Side-chain replacements in an antibody Fv against Immunity protein 45

The target is Immunity protein 45 of a polymorphic toxin system from Cupriavidus.

Target sequence: MMKIRKLLDIRERSIRYGSVFRVLGKWPYEPLVDFLLVYSPGCDRKSNLVVSTGHKAGLIMERLPLESSLEHGANGISTKWAISNWDEWIYPDCPIEDVFVID

Starting Fv, with heavy (H:) and light (L:) chains each numbered sequentially: VH: EVQLVESGAEVKKPGSSVKVSCMASGGTIIFDIVSWVRQAPGQGLEWMGGIFVIYGTTNYAQKFQGRVTITADASTSTVYMELSSLRSEDTAVYYCARRNALSPDPSLAFAFDVWGQGTTVTVSS VL: QSALTQPASLSGSPGQSITISCSGSSSVIGDNNFISWYQQHPGKAPKLIIYDVSKRPSGVSDRLSGSKSGTTASLTISGLQAEDEADYYCSSLLDYIYTVFGGGTKLTVL

Backbone model:
């Protein structure tokens, strides 16, 4: 069952691969845009965000740094890292309070 | 496929308020942008306001600012429009219409592809 | 006064083509492609017939086409039929929520 939560309300330590960051778009582009969190084996930066909706679907939006991962057995990225680094690494055009996670 | 079903016709006295509902069936409205558009007898379409449901953010035509309130209940897939201080010139058919912000065709996110059947509101003494 | 201007009425004969204009400012029409058109028969809700200036939803006749030049959008109906007799509205967006409609055009098929 799909869960829709504000990023800032997530209490789990990690956001799993396959989760979607659903963000408010920037006018005049699509009103909602999805970034799919993917695992990319064989890359230095294994956690990537891919645009999964709209005219830009399929583009790698960001390759996340190694510190985005939890240290042991992580099946995703650190929630704390995502919140602290949203503006620098992910998508500052959408204020963090307007970001939803779909998982 | 999503359908919008509006509440039934209303007869109101001047100075009162009306609250019209718009319920989605066959889908959800949480990712929709829903507008209310009215049409007085013999007149054209008049946009009143809208709501981006997931954010709860609203915008209103200047003519209705202060008299119209649009709200949504995502858990019941229902949008409401309340118009206060009713006058005889508020007699009209009130439509809800939606745009799907996540349409598989991104261009359809900018057009009202689903409309309610309309709710007649009559304001008379 | 609407931010989008349409002729109040137009008429044409069966089999002919007719074009309905929709004019606005550069901010309403010229700089964006969020132009849509709606057809409304008497007693019915409006129906989307054109979006993104020129695209037709599924089930809409290819006799209906849309275009834009400068600050004027146009809806063309070719091969006029009695069923085309209706009111027609153009629409555009000023932001993700704020919407404008033209004043409407009553099309009569004589």
């Amino acid at each position: 069952m799909m869960k829709i939560r504000k990023l800032l309300d997530i209490r789990e330590r990690s956001i799993r691969y396959g989760s979607v960051f659903r963000v408010l778009g920037k006018w005049p582009y699509e009103p909602l845009v999805d970034f799919l969190l993917v695992y990319s084996p064989g890359c230095d930066r294994k956690s990537n965000l891919v645009v999964s909706t709209g005219h830009k679907a399929g583009l790698i939006m960001e390759r996340l740094p190694l510190e985005s991962s939890l240290e042991h057995g992580a099946n995703g990225i650190s929630t704390k890292w995502a919140i602290s680094n949203w503006d620098e690494w992910i998508y500052p055009d959408c204020p963090i309070e307007d970001v939803f996670v779909i998982d | 496929e999503v359908q919008l079903v509006e509440s039934g016709a209303e007869v109101k006295k001047p100075g009162s308020s009306v609250k019209v509902s718009c319920m989605a069936s066959g889908g959800t409205i949480i990712f929709d942008i829903v507008s209310w558009v009215r049409q007085a007898p013999g007149q054209g379409l008049e946009w009143m306001g809208g709501i981006f449901v997931i954010y709860g953010t609203t915008n209103y035509a200047q003519k209705f600012q202060g008299r119209v309130t649009i709200t949504a209940d995502a858990s019941t897939s229902t949008v409401y429009m309340e118009l206060s201080s009713l006058r005889s010139e508020d007699t009209a058919v009130y439509y809800c219409a939606r745009r799907n912000a996540l349409s598989p065709d991104p261009s359809l996110a900018f057009a009202f592809d689903v409309w309610g059947q309309g709710t007649t509101v009559t304001v008379s003494s | 006064q609407s931010a989008l201007t349409q002729p109040a009425s137009l008429s044409g004969s069966p089999g002919q083509s007719i074009t309905i204009s929709c004019s606005g400012s550069s901010s309403v029409i010229g700089d964006n492609n969020f132009i849509s058109w709606y057809q409304q028969h008497p007693g019915k809700a409006p129906k989307l017939i054109i979006y993104d200036v020129s695209k037709r939803p599924s089930g809409v006749s290819d006799r209906l086409s849309g275009s834009k030049s400068g600050t004027t959008a146009s809806l063309t109906i070719s091969g006029l039929q009695a069923e085309d007799e209706a009111d027609y509205y153009c629409s555009s967006l000023l932001d993700y929520i704020y919407t404008v409609f033209g004043g409407g055009t009553k099309l009569t098929v004589l």

Nothing here comes from a binding experiment; every structure and every outcome is a computed prediction.

Trial 1 makes the replacements H:A109->Y, L:L94->I and L:T99->V, and predicted affinity decreases sharply from the starting design, which remains the reference, the best design so far. H:A109, in CDR-H3, rests against target P31 (residues without a prefix are always the target's). In CDR-L3, L:L94 only grazes W27 and L:T99 has no lasting contact. The variant cannot be placed reliably on the target. Tyrosine may be too large for a space that alanine fills with a methyl group, but its effect cannot be separated from the other two.

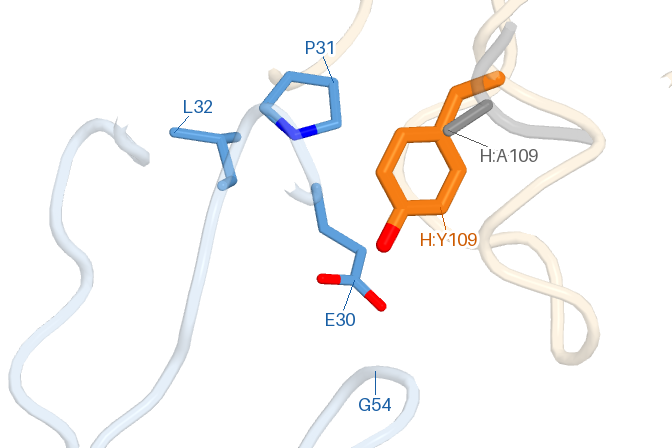
H:A109->Y laid onto the reference pose near E30, P31, L32 and G54, with the old side chain gray, the new one orange and target residues blue. Each close-up shows one of several predicted models, with close polar atoms joined by dashes; the text counts only contacts that most of the models share.

Trial 2 tests H:P106->L alone, which is predicted to impair binding severely. This CDR-H3 proline lies against the target's loop residues E30, G54 and H55, whereas leucine yields no dependable model of the complex. Proline is compact and restricts the backbone, so it may both fit this spot and hold the antibody loop in shape.

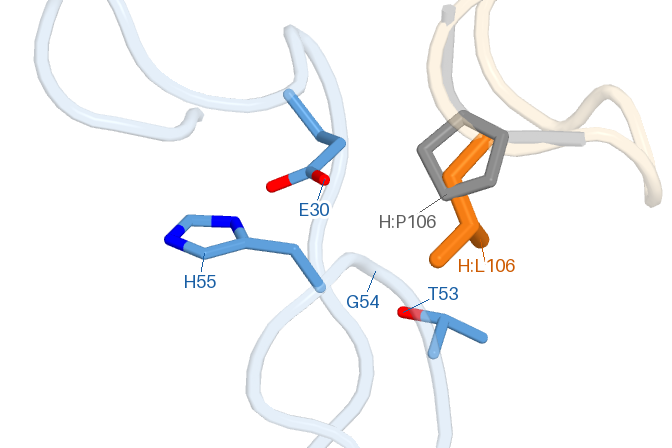
H:P106->L beside target E30, T53, G54 and H55.

With H:I33->S, trial 3 gives a large decrease in predicted affinity. The isoleucine, in CDR-H1, touches the ring of P31, and without it the binding arrangement becomes uncertain. Serine is shorter and polar, so it probably gives up the hydrophobic cover that this target proline receives.

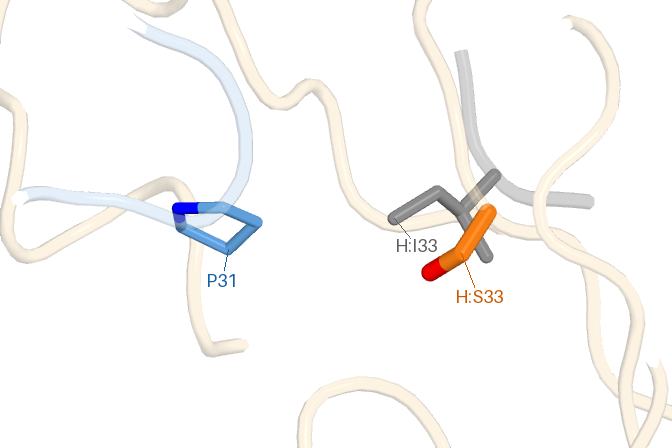
H:I33->S beside target P31.

Trial 4 combines H:T28->S, L:F34->H and L:Y96->F, and predicted affinity increases. Position H:28, in CDR-H1, has no lasting contact with either side chain. In CDR-L1, L:F34 lies against W27 and P28; histidine keeps the W27 contact and hydrogen bonds to the P28 backbone, which a phenyl ring cannot do. In CDR-L3, L:F96 still meets L24, G25, K26, W27, E30 and P31, but loses the tyrosine's contact with Y29 and its hydrogen bonds to the backbone of K26, W27, Y29 and E30.

The histidine's new bond is a plausible source of the gain, though no single replacement can be credited. Evidently the design can do without the tyrosine's hydrogen bonds. All three replacements are carried forward in the new reference.

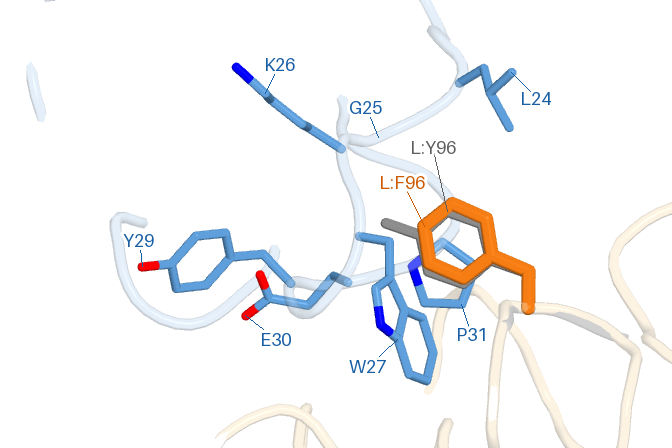
L:Y96->F among target L24, G25, K26, W27, Y29, E30 and P31.

In trial 5, H:F31->Y is predicted to impair binding greatly. The CDR-H1 phenylalanine sits against I4, R22 and L32 on the target's strands, and the tyrosine variant finds no convincing position. Only a hydroxyl has been added, which suggests that the ring tip lacks either room or a partner to repay a polar group for leaving water.

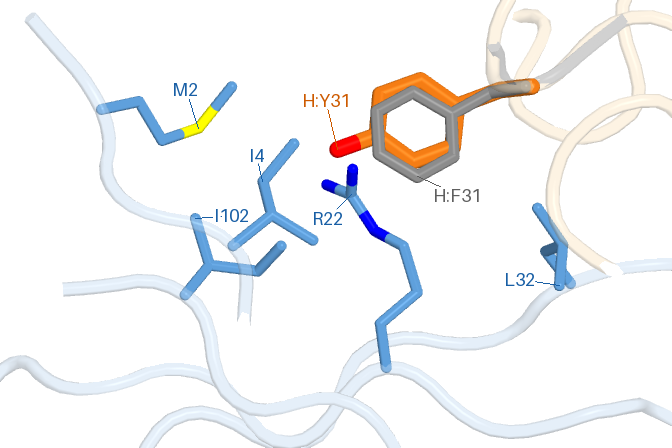
H:F31->Y laid onto the reference pose near target M2, I4, R22, L32 and I102.

Trial 6 introduces H:F110->H, L:L93->A and L:D95->G. Predicted affinity decreases steeply. In the reference, H:F110 of CDR-H3 contacts W27, Y29, E30 and P31, while in CDR-L3, L:L93 leans on W27 and L:D95 just brushes it. None of the new residues keeps a consistent contact with the target. Losing hydrophobic surface around W27 is a likely cause, and glycine may also loosen CDR-L3.

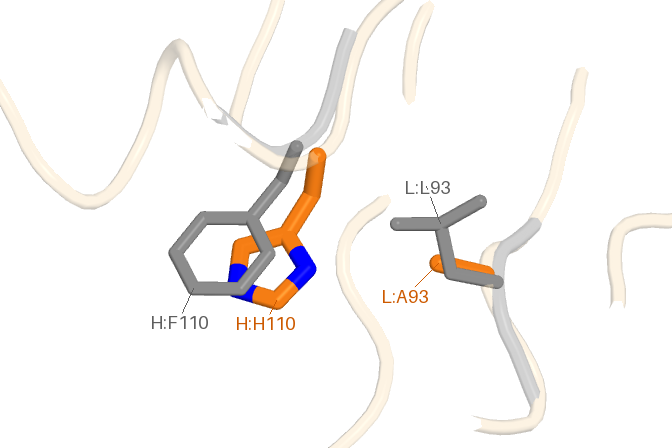
H:F110->H and L:L93->A, with the earlier binder laid onto the new pose.

The replacements in trial 7 are H:I33->W, H:Y55->R and L:F96->Y, and together they are predicted to impair binding badly. H:Y55, in CDR-H2, contacts L24, L32, D98 and F100 and hydrogen bonds to the backbone of L24 and D98. The new complex is too uncertain for its contacts to be read. Arginine is unlikely to reproduce that pairing of ring and hydroxyl, and tryptophan at H:33 may crowd P31. The return to tyrosine at L:96 cannot be judged separately.

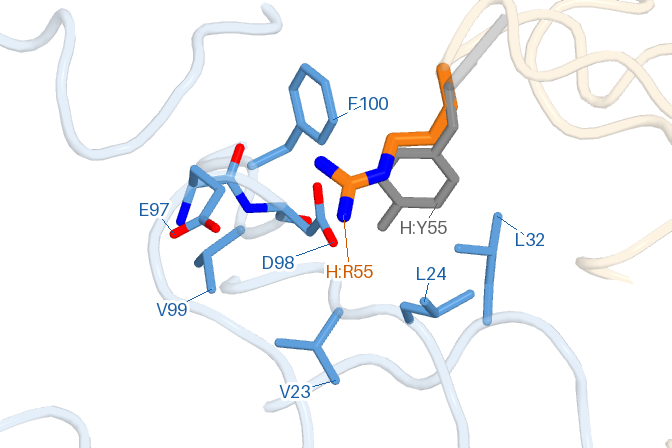
H:Y55->R laid onto the reference pose, with target residues including L24, L32, D98 and F100.

Trial 8 brings together H:L102->R, L:L94->V and L:F96->L, with a large decrease in predicted affinity. H:L102, in CDR-H3, lies against R22 and L32, L:F96 covers the loop around W27, and L:L94 is peripheral. No reliable binding geometry emerges. Placing arginine beside target R22 could cause charge repulsion, although the light-chain replacements may contribute too.

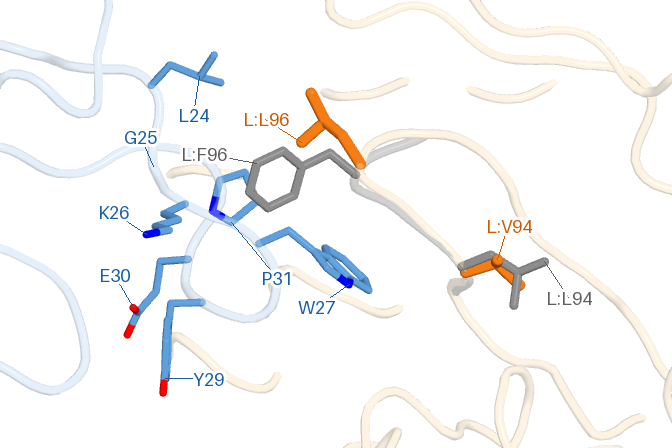
L:F96->L and L:L94->V laid onto the reference pose, with target residues including L24, W27, E30 and P31.

Trial 9 exchanges one isomer for another, H:I54->L, and predicted affinity decreases. The CDR-H2 isoleucine touches F100, while leucine touches both F100 and L32. The contacts therefore do not explain the loss. Isoleucine's branch next to the backbone may suit this loop better; in any case, touching more of the target need not mean a better fit.

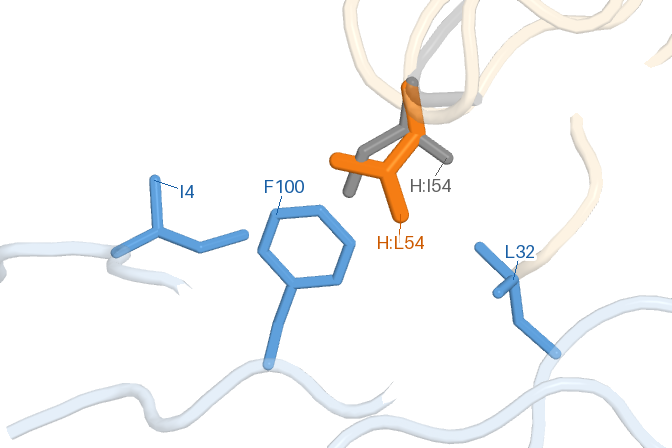
H:I54->L beside target I4, L32 and F100.

For trial 10, H:Y55->N, H:F110->Y and L:L94->Q are made together and are predicted to impair binding severely. In the reference, H:Y55 spans the surface from L24 to F100, H:F110 meets the loop from W27 to P31, and L:L94 skims W27. The variant has no well-defined placement. Asparagine is probably too short to stand in for H:Y55, but with both aromatic positions altered, the blame cannot be assigned.

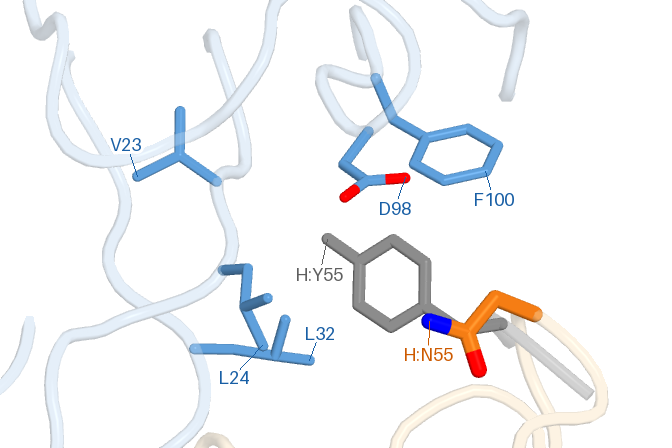
H:Y55->N laid onto the reference pose near target V23, L24, L32, D98 and F100.

Trial 11, L:D95->S, leaves predicted affinity essentially unchanged. Aspartate and serine both make only glancing contact with W27, so the negative charge appears to add little here. The replacement is not kept.

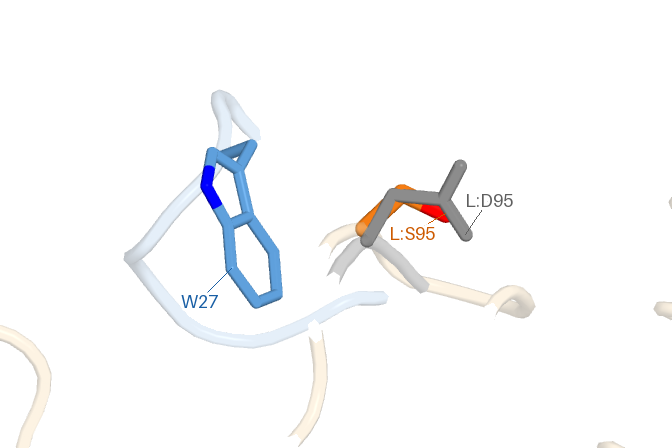
L:D95->S beside target W27.

When trial 12 makes H:L102->F, predicted affinity decreases greatly. Leucine fits against R22 and L32, but the phenylalanine variant cannot be positioned with confidence. Both side chains are hydrophobic, so size and shape are the likelier problem: a broad, rigid ring may not fit where a branched chain does.

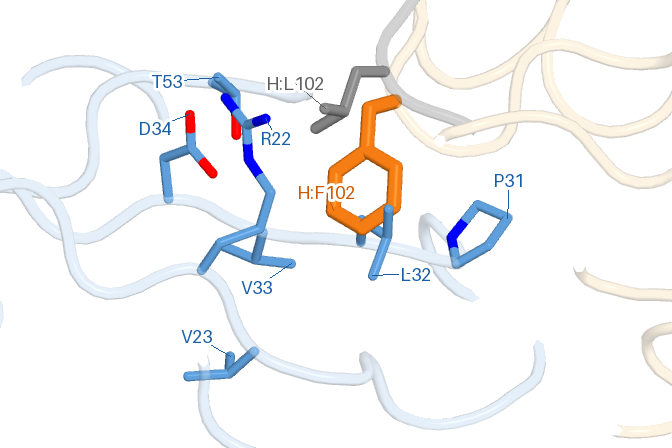
H:L102->F laid onto the reference pose, with target residues including R22, L32, D34 and T53.

Trial 13 takes H:F110->Y by itself, and it is predicted to impair binding strongly. Phenylalanine's contacts with W27, Y29, E30 and P31 give way to an uncertain complex. As at H:31, an added hydroxyl seems hard to accommodate. This replacement could suffice to explain trial 10, though that does not show the other two there to be harmless.

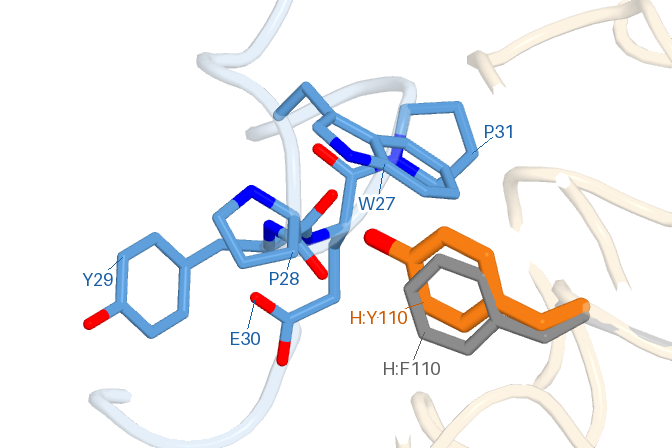
H:F110->Y laid onto the reference pose near target W27, P28, Y29, E30 and P31.

Trial 14 joins H:P106->R, H:F110->Y and L:F96->W, and the decrease in predicted affinity is large. H:R106 forms a salt bridge with E30 and still meets H55, but loses G54. H:Y110 hydrogen bonds to the backbone of P28, Y29 and E30 and stays against Y29, but leaves W27 and P31. L:W96 lies along W27 to P31 and no longer reaches L24, G25 or K26. The new polar bonds look attractive, yet they apparently fail to repay the lost packing and the cost of removing water from polar groups.

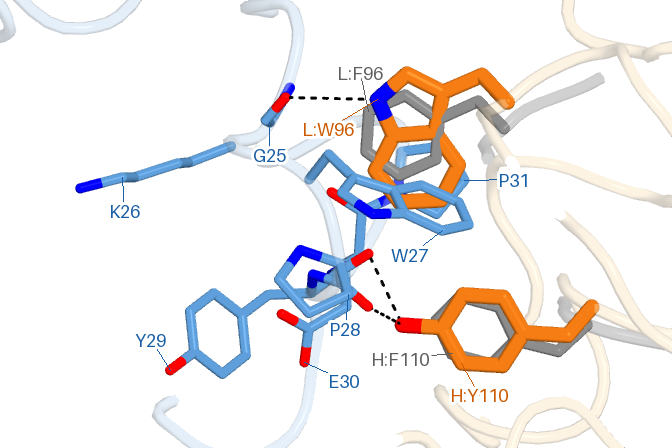
L:F96->W and H:F110->Y along target residues G25 to P31.

In trial 15, the single replacement L:D95->M is predicted to impair binding severely. The aspartate hardly reaches W27, and the variant gives no trustworthy complex, so contacts offer little explanation. Since serine is tolerated, loss of charge is an unlikely cause. A longer, hydrophobic side chain may instead disturb the shape of CDR-L3.

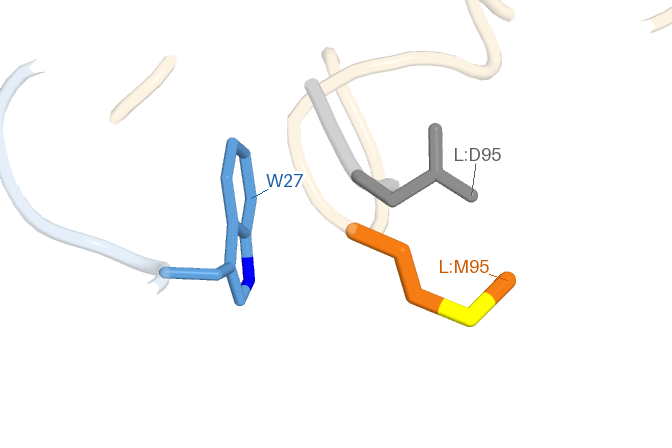
L:D95->M laid onto the reference pose near target W27.

Trial 16 makes H:F52->Y, and predicted affinity decreases sharply. This CDR-H2 ring sits against L24, P31 and L32, all nonpolar, and with tyrosine the Fv's position is unresolved. Those side chains offer a hydroxyl no hydrogen-bond partner, which may be why so small an addition costs so much.

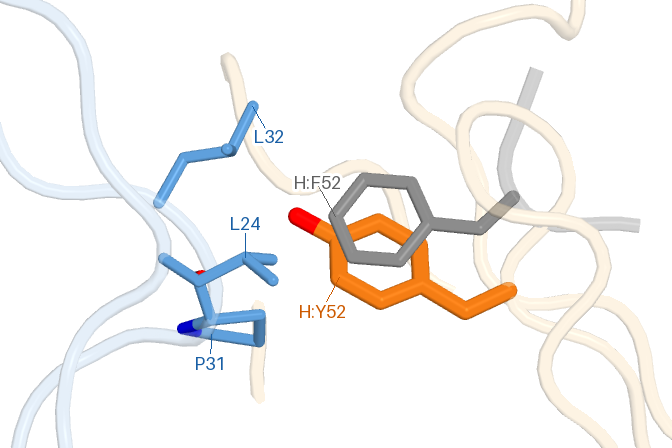
H:F52->Y beside target L24, P31 and L32.

Trial 17 combines H:A101->I, H:P106->T and L:H34->N, a set predicted to impair binding greatly. In the reference, H:A101 of CDR-H3 tucks against P31 and L32, H:P106 meets E30, G54 and H55, and L:H34 engages W27 and P28. The new contacts cannot be assigned reliably. Crowding by isoleucine, loss of proline's rigidity and loss of the histidine ring are all possible causes.

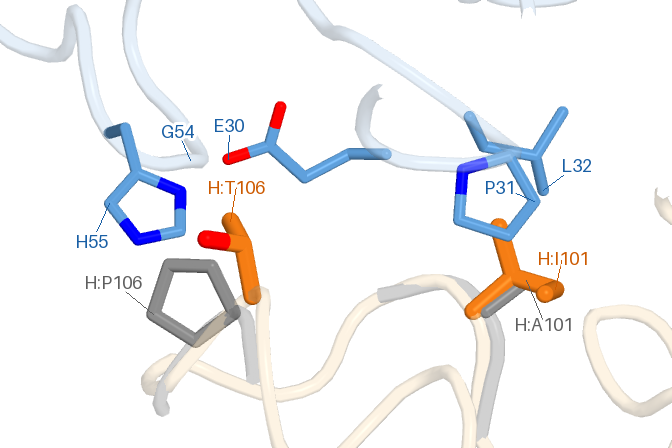
H:P106->T and H:A101->I laid onto the reference pose near target E30, P31, L32, G54 and H55.

Trial 18 tests L:F96->N, which is predicted to improve binding. Phenylalanine contacts L24, G25, K26, W27, E30 and P31, whereas asparagine touches only P31. The gain belongs to this one replacement, although the shrinking contact does not explain it. A smaller, polar side chain may relieve crowding beside the target loop or leave its backbone better solvated. The replacement is kept.

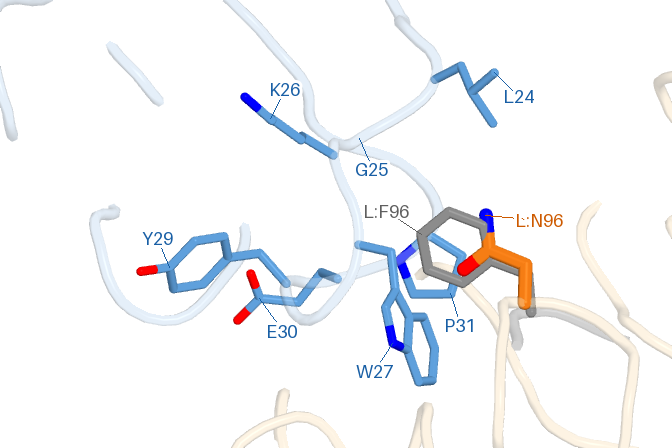
L:F96->N among target L24, G25, K26, W27, Y29, E30 and P31.

The design from trial 18 is the best overall. It differs from the start by H:T28->S, L:F34->H and L:Y96->N, its predicted affinity is far higher, and its interface is modelled with confidence. That model also has L:N32 of CDR-L1 touching P28 and making a backbone hydrogen bond to W27, contacts absent at the start.

Final sequences: VH: EVQLVESGAEVKKPGSSVKVSCMASGGSIIFDIVSWVRQAPGQGLEWMGGIFVIYGTTNYAQKFQGRVTITADASTSTVYMELSSLRSEDTAVYYCARRNALSPDPSLAFAFDVWGQGTTVTVSS VL: QSALTQPASLSGSPGQSITISCSGSSSVIGDNNHISWYQQHPGKAPKLIIYDVSKRPSGVSDRLSGSKSGTTASLTISGLQAEDEADYYCSSLLDNIYTVFGGGTKLTVL

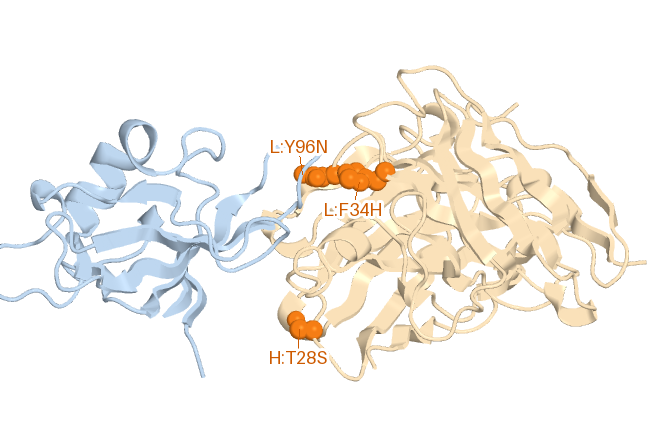
The whole final complex, with the target pale blue, the binder pale orange and side chains that differ from the start as orange spheres.

Against this target, the predictions favor a closely fitted hydrophobic surface around P31 and L32. Single replacements support phenylalanine at H:31, H:52 and H:110, isoleucine at H:33 and H:54, leucine at H:102 and proline at H:106. Tyrosine at H:55, with its hydrogen bonds to the target backbone, and a small alanine at H:101 also carry the interface, although they are changed only in combinations.

Along the W27 loop, the predictions favor asparagine over phenylalanine at L:96 and a short polar residue, aspartate or serine, at L:95. Histidine at L:34 and leucine at L:93 have less direct support. The predictions disfavor adding hydroxyls to the heavy chain's contacting phenylalanines, enlarging H:102 or H:106, putting methionine at L:95, and trading close packing for extra hydrogen bonds or a salt bridge.